User: A helical protein surface mixes greasy side chains with polar and charged ones. How can a small binder cover the first kind without stranding the others away from water? My target is the flagellar basal body rod protein FlgB from Lysobacter, and I start from a 78-residue minibinder.

Target: MSSEITIDAVRLALGMQEMQARVASTNIANANRPGAQALRVNFSALQQSLGDIASGSGSGDMASELLDAEAALQSAGPIVSGLPINLDQEVGSMVIAGTRYQALGEALSRQFGLMRLAISGRS

Starting binder: DDDDENSPLGPSNRRAIRKVIELYKKTGKKTEDYSPEDQEKHARIAIKIIVAIVNGDSPEVIDSLYDELRKFLERATA

Predicted starting complex, target first:
């Protein structure tokens, strides 16, 4: 239960960074097309859901709150922003997303390995 | 497990993580075997760390969250 919830939360956070990087990469590829509009993602609902889970202020158990967070990730985008593409901003966004993706892996992957090791210590 | 100079985590964060890893090893207890209260508390601390990383919070904030996790593990496995 606890390890499953934590793993799901990490997967959602990694998915968030992957989506941001993919949208930024798409904008970079389109940056020199006339009239191209930047794609955006809106993670505010996901950030709210994760914050509620972290603080214990959510309205249900943690598993149901993670399902809401999953839906929030699915609805984050991409959306057409109506704004022109700013190449420097898109490159910066892609670098930040990659950095956070790597940080999540480094910060938490050994913890999950140890939780899984305790489970698989029987084998 | 040598320090990675290209790591996005600061040296203090990596040291804090190693302390927590030693506590997980020492206990040998699965998080699934904690009391329901402790399972929930553990998950919340882990999610606070995830949120801090996603928000780009400072190494000092991440250190304090790993310190919170360390204290929890010391109590839960004492």
């Amino acid at each position: 239960m606890s390890s499953e919830i934590t793993i799901d939360a990490v997967r959602l956070a990694l998915g968030m960074q992957e989506m941001q990087a993919r949208v930024a990469s798409t904008n970079i590829a389109n940056a020199n097309r006339p009239g191209a509009q930047a794609l955006r993602v809106n993670f505010s609902a996901l950030q709210q859901s994760l914050g509620d889970i972290a603080s214990g202020s959510g309205s249900g158990d943690m598993a149901s709150e993670l399902l809401d967070a999953e839906a929030a990730l699915q609805s984050a985008g991409p959306i057409v922003s109506g704004l022109p593409i700013n190449l420097d901003q898109e490159v910066g966004s892609m670098v930040i997303a990659g950095t956070r993706y790597q940080a999540l892996g480094e910060a938490l992957s050994r913890q999950f390995g140890l939780m899984r090791l305790a489970i698989s210590g029987r084998s | 497990d040598d320090d990675d100079e290209n790591s996005p985590l600061g040296p203090s964060n990596r040291r804090a993580i190693r302390k927590v890893i030693e506590l997980y090893k020492k206990t040998g207890k699965k998080t699934e075997d904690y009391s329901p209260e402790d399972q929930e508390k553990h998950a919340r601390i882990a999610i606070k760390i995830i949120v801090a990383i996603v928000n780009g919070d400072s190494p000092e904030v991440i250190d304090s969250l790993y310190d919170e996790l360390r204290k929890f593990l010391e109590r839960a496995t004492a």

Expert: It has to match both shape and chemistry, which we can examine through replacements in the binder. All structures and effects on binding here are computed, not measured. Each variant is made from the running best and compared with it, and its replacements carry forward only if it does better.

User: Consider P8Y/H42S/I47E. Does it raise, lower, or preserve binding to the target?

Expert: It lowers predicted binding sharply. In the starting binder, loop residue P8 rests on target Q102 and A103. In helix 3, H42 hydrogen-bonds to target S2, and I47 lies against target A9, I53 and A54. The variant cannot be placed reliably. A charge in that nonpolar patch may be costly, but its effect is not isolated.

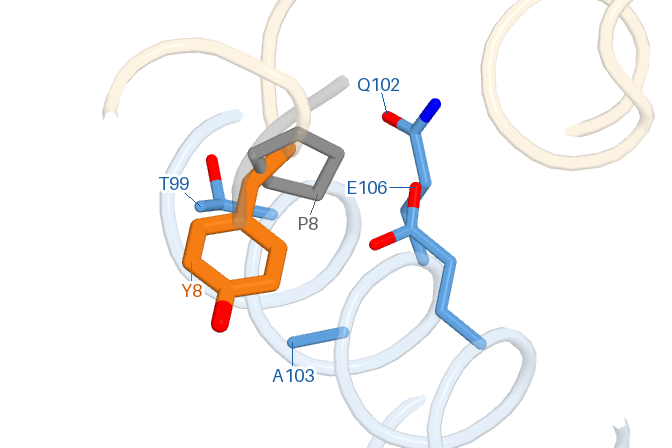
P8Y beside target Q102, A103 and E106, with the old side chain gray, the new one orange and target residues blue. Each close-up shows one of several predicted models, with close polar atoms joined by dashes; the text goes by what most predictions agree on, which may be fewer bonds.

User: What does R44M/L69I do to binding?

Expert: It greatly weakens modelled binding. R44, in helix 3, hydrogen-bonds to the backbone of target I53 and touches target A54 and G56, while L69, in helix 4, grazes target Q111. Methionine cannot donate that hydrogen bond, which may help explain why no dependable arrangement emerges.

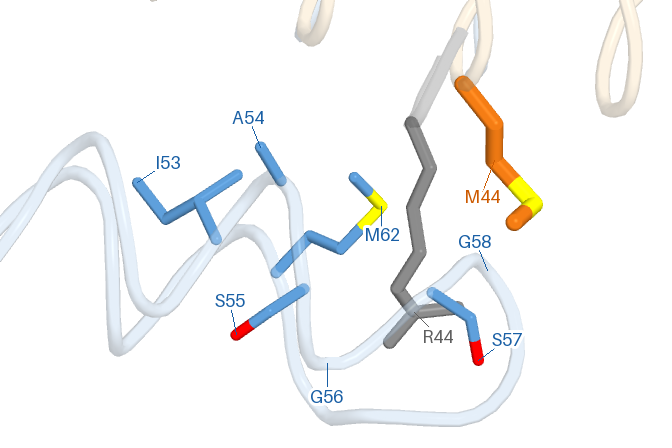
R44M near target I53, A54, G56 and M62.

User: Does E40Y/Y66I undermine what the running best already does well?

Expert: Yes, predicted binding falls. Binder position 40, in helix 3, touches target M62 with either side chain. Y66, in helix 4, hydrogen-bonds to target Q111 and the backbone of target A107, whereas isoleucine only brushes that glutamine. Losing the hydroxyl is a plausible cause.

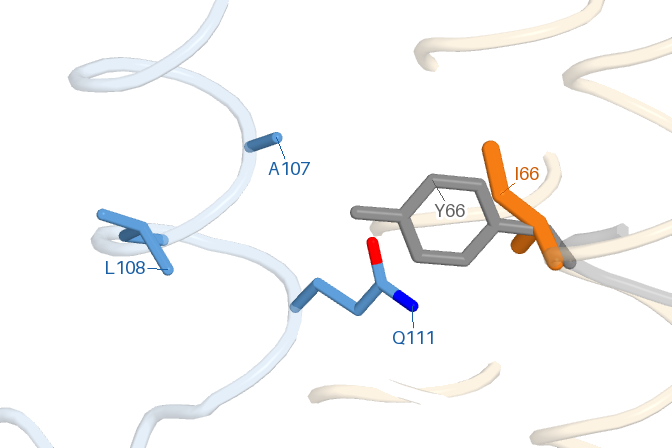
Y66I with target A107, L108 and Q111.

User: Consider R44K/K48L. Does binding rise, fall, or hold?

Expert: It is predicted to fall. In helix 3, L48 keeps the contact that K48 makes with target A54. K44 keeps the positive charge but loses the hydrogen bond to the backbone of target I53 and only skims the surface, suggesting that charge alone cannot stand in for arginine's reach and shape.

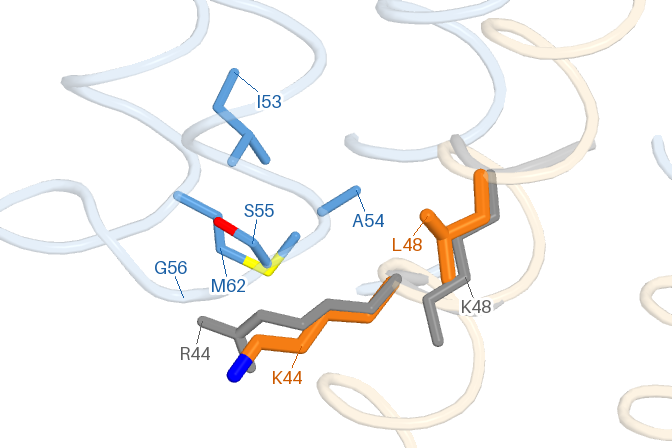
R44K/K48L with target I53, A54, G56 and M62.

User: What does L9P/A43V do to binding?

Expert: It strengthens predicted binding and becomes the running best. In helix 3, A43 touches only target M62, while the larger valine also reaches target S2 and I5. In the loop, P9 gives up leucine's contacts with target A103, E106 and A107. The binder shifts, and its Y24 gains a hydrogen bond to the backbone of target F112. Either replacement could drive the gain.

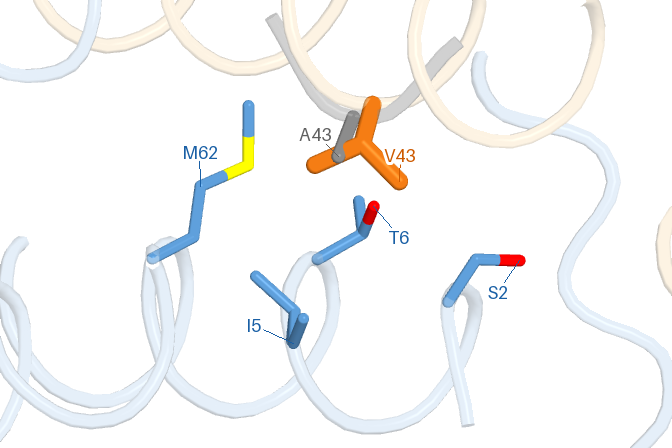
A43V among target S2, I5, T6 and M62.

User: Does R44T/I53L undermine the running best?

Expert: Yes, severely, according to the prediction. Binder I53, in helix 3, nestles against target R100, A103 and L104. Leucine branches differently and may fit less well, while threonine is probably too short for the bond R44 makes to the target backbone. With no trustworthy placement of the variant, both remain guesses.

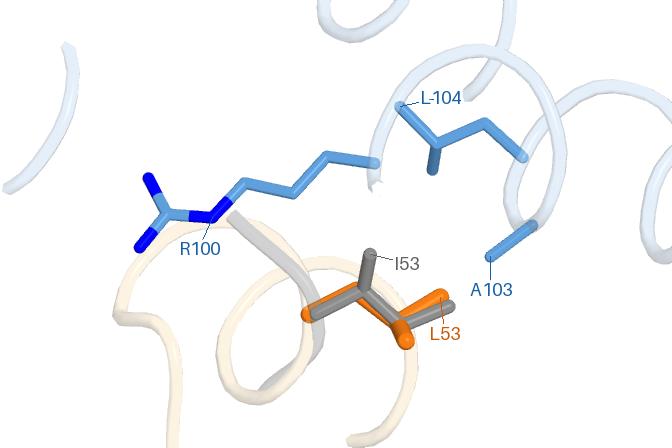
Binder I53L, laid onto the earlier design's pose, with target R100, A103 and L104.

User: Consider I50F/Y66Q. Does it raise, lower, or preserve binding?

Expert: It lowers computed binding by a wide margin. I50, in helix 3, sits among target A9, V10, L104 and F112, and binder Y66 hydrogen-bonds to target Q111. A rigid ring might crowd the first site and glutamine might fall short at the second, but the variant's position is too uncertain to tell.

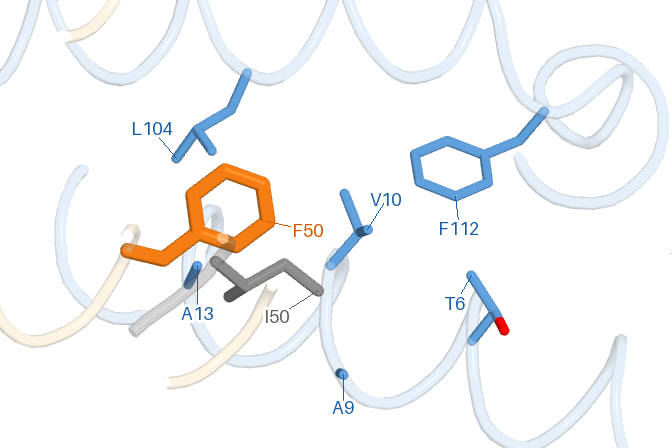
I50F among target A9, V10, L104 and F112.

User: What does Q39R/Y66E/L69V do to binding?

Expert: It weakens predicted binding. In helix 3, R39 loses the hydrogen bond from Q39 to target S2. In helix 4, neither E66 nor V69 keeps a steady contact, so the bond to target Q111 goes too. A new salt bridge from binder R18 to target E106 apparently cannot compensate.

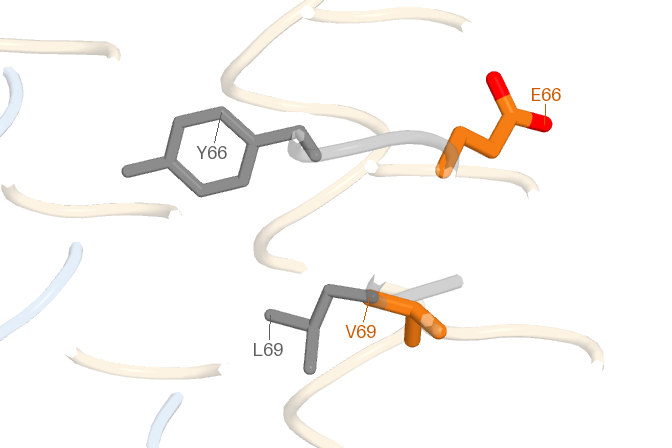
Y66E/L69V, with the old binder laid onto the new pose and no target residue close enough to draw.

User: Does R44Q/V54Y/L69N undermine what the running best does well?

Expert: Yes, expected binding drops steeply. V54, in helix 3, touches target M16; tyrosine also reaches target Q47 and L50. N69 gains a hydrogen bond to target Q111, but Q44 loses the one to target I53, and the binder shifts, shedding helix 2 contacts. Local gains need not improve the whole interface.

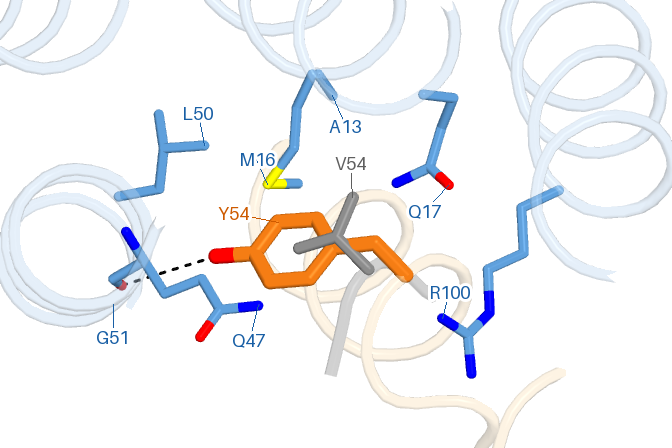
V54Y with target M16, Q47, L50 and R100.

User: Consider I17L/R44M. Does binding rise, fall, or hold?

Expert: It falls a long way in the prediction. I17, in helix 2, lies against target Q111, and the variant has no reliable placement. R44M now accompanies a large loss with different partners, which casts suspicion on losing the arginine without clearing I17L.

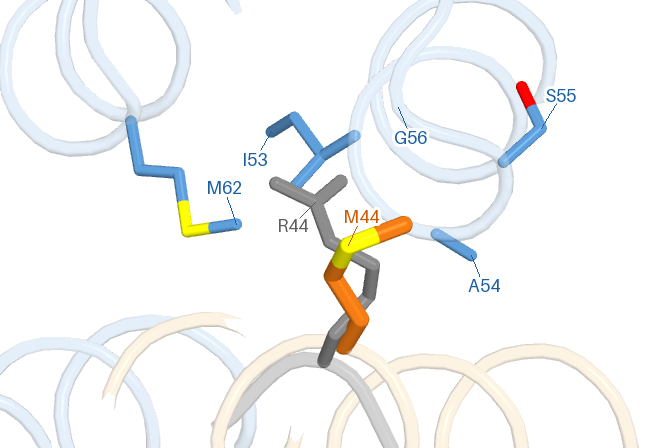
R44M beside target I53, A54, S55, G56 and M62.

User: What does V20F/R44P/V54T do to binding?

Expert: It weakens modelled binding greatly. V20, in helix 2, hardly reaches target Q111, whereas F20 meets target L108, S109 and F112 as the binder shifts. T54 keeps valine's contacts with target M16 and R100. P44 loses the bond to target I53, and proline may also distort helix 3.

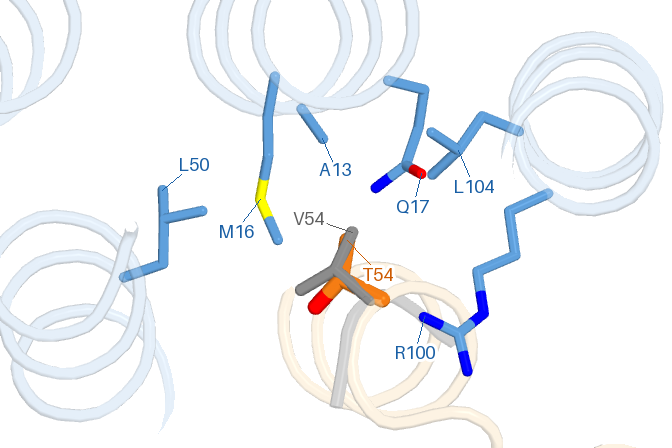
V54T with target A13, M16, R100 and L104.

User: Does V20I/I21M undermine the running best?

Expert: No, it builds on it with a large predicted gain, and both replacements carry forward. The binder settles differently, with I20 against target L108 and S109. Its helix 2 neighbor, position 21, trades target R110 and Q111 for target I7, V10, R11 and L108, and binder R14 gains a salt bridge to target E18. A larger branched side chain beside a flexible methionine seems to suit this mostly nonpolar surface, though their contributions cannot be separated.

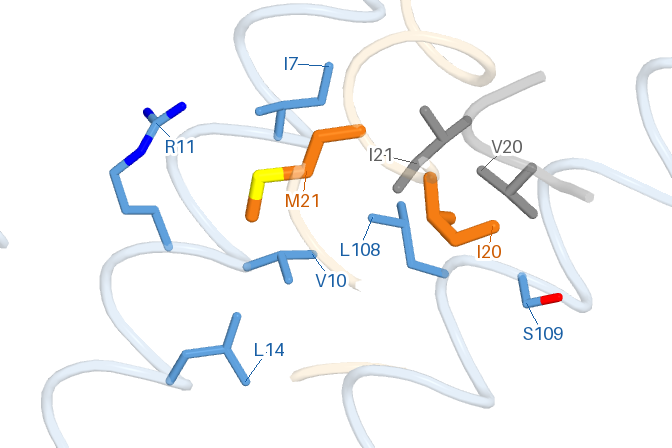
V20I/I21M, with the old binder laid onto the new pose, near target I7, V10, R11, L108 and S109.

User: Consider I47L/L69A. Does it raise, lower, or preserve binding?

Expert: It lowers predicted binding sharply. L47 keeps target A54 but loses target A9. L69 now lies against target Q111 and L114, which alanine scarcely reaches. Binder R44 also loses contact with target G56 and M62. The replacements remain nonpolar, so shape and size probably matter here.

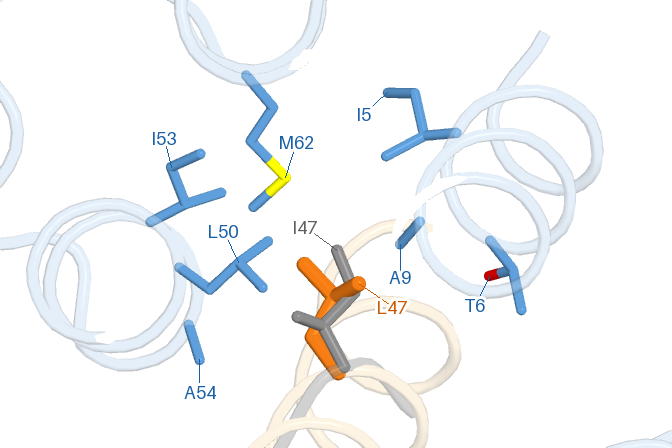
I47L with target A9, L50, I53 and A54.

User: What does K25Q/I53Q/L69D do to binding?

Expert: It makes computed binding far weaker. In the running best, K25 in helix 2 touches target E4 and I7, binder I53 covers target R100, A103 and L104, and binder L69 meets target Q111 and L114. No convincing arrangement emerges for the variant, perhaps because burying an amide and a carboxylate in place of hydrocarbon is costly.

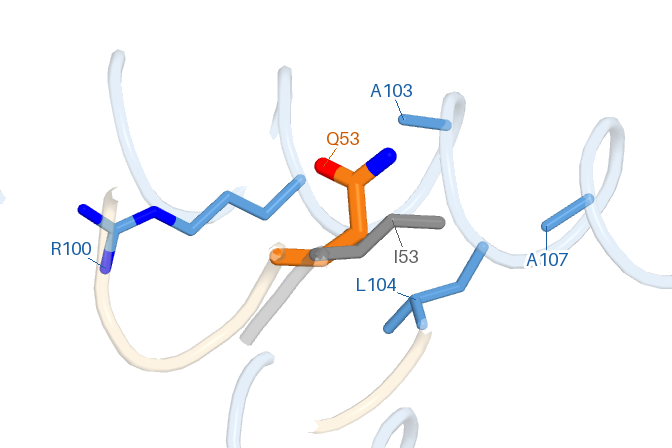
Binder I53Q with target R100, A103, L104 and A107.

User: Does P9F/I50T/T77N undermine what the running best does well?

Expert: No, it improves predicted binding and becomes the running best. P9 has no lasting contact, whereas F9 reaches from the loop to target Q17, E18, A21, A97, G98 and Y101. T50 loosens isoleucine's hold on target V10 and L104, and N77, in helix 4, touches target I119 as well as A118. The ring's broad contact is a likely contributor, though it is never tested alone.

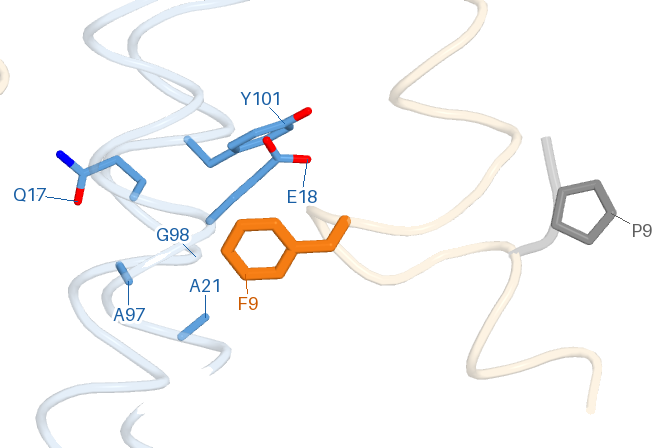
P9F, with the old binder laid onto the new pose, among target Q17, E18, A21, A97, G98 and Y101.

User: Consider Q39T/I49R. Does binding rise, fall, or hold?

Expert: It is expected to fall. T39 sits more closely against target S2 than Q39 does. Further along helix 3, I49 touches target Q111, while R49 hydrogen-bonds to the backbone of target A107 but brings its positive charge near target R110. Repulsion may outweigh the new bond.

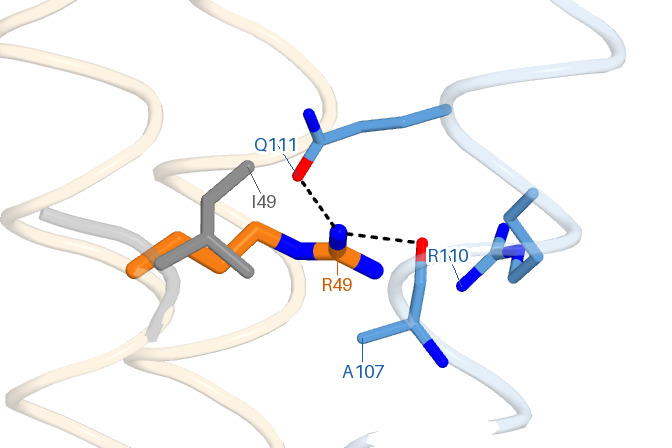
I49R with target A107, R110 and Q111.

User: Which design comes out best overall?

Expert: The one carrying L9F/V20I/I21M/A43V/I50T/T77N relative to the start, with position 9 changing by way of proline. Its predicted binding is far better than the starting binder's, and its interface is modelled with confidence.

Final binder: DDDDENSPFGPSNRRAIRKIMELYKKTGKKTEDYSPEDQEKHVRIAIKITVAIVNGDSPEVIDSLYDELRKFLERANA

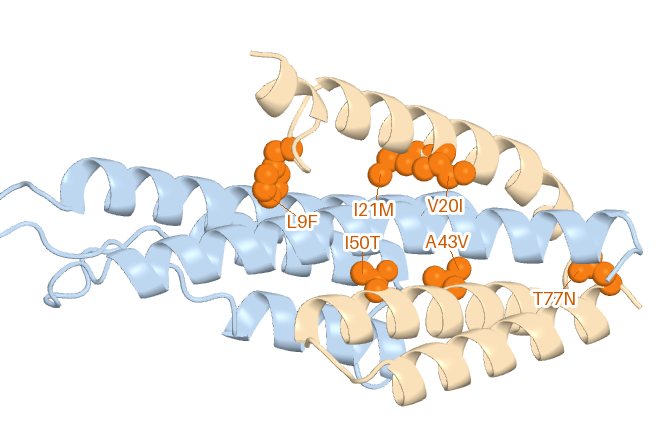
The whole final complex, with the target pale blue, the binder pale orange and side chains that differ from the start as orange spheres.

User: So what does this target want from a binder?

Expert: The predictions favor broad, closely fitted nonpolar contact, supported by well-placed polar groups. That means an aromatic ring at binder position 9 against target G98 and Y101, and hydrophobic I20 and M21, alongside Y24, over the surface formed by target I7, L108 and F112. Binder R14 supplies a positive partner for target E18.

In helix 3, they favor branched nonpolar side chains: V43 by target I5 and M62, I47 by target A9 and A54, and I53 and V54 by target L104. Position 50 can take the smaller threonine, at least alongside F9 and N77. Arginine appears preferred at binder position 44, where it reaches the backbone of target I53; every variant replacing it does worse, though always with other changes. The same pattern and caution apply in helix 4 to Y66 and L69, which end up against target R110, Q111 and L114.

The predictions argue against removing R44, putting polar or charged groups at binder positions 47, 53 or 69, enlarging position 50 to a ring, or placing a positive charge beside target R110. Even swaps between leucine and isoleucine appear only in losing variants, so the favored side chains probably need to match the surface in shape as well as greasiness.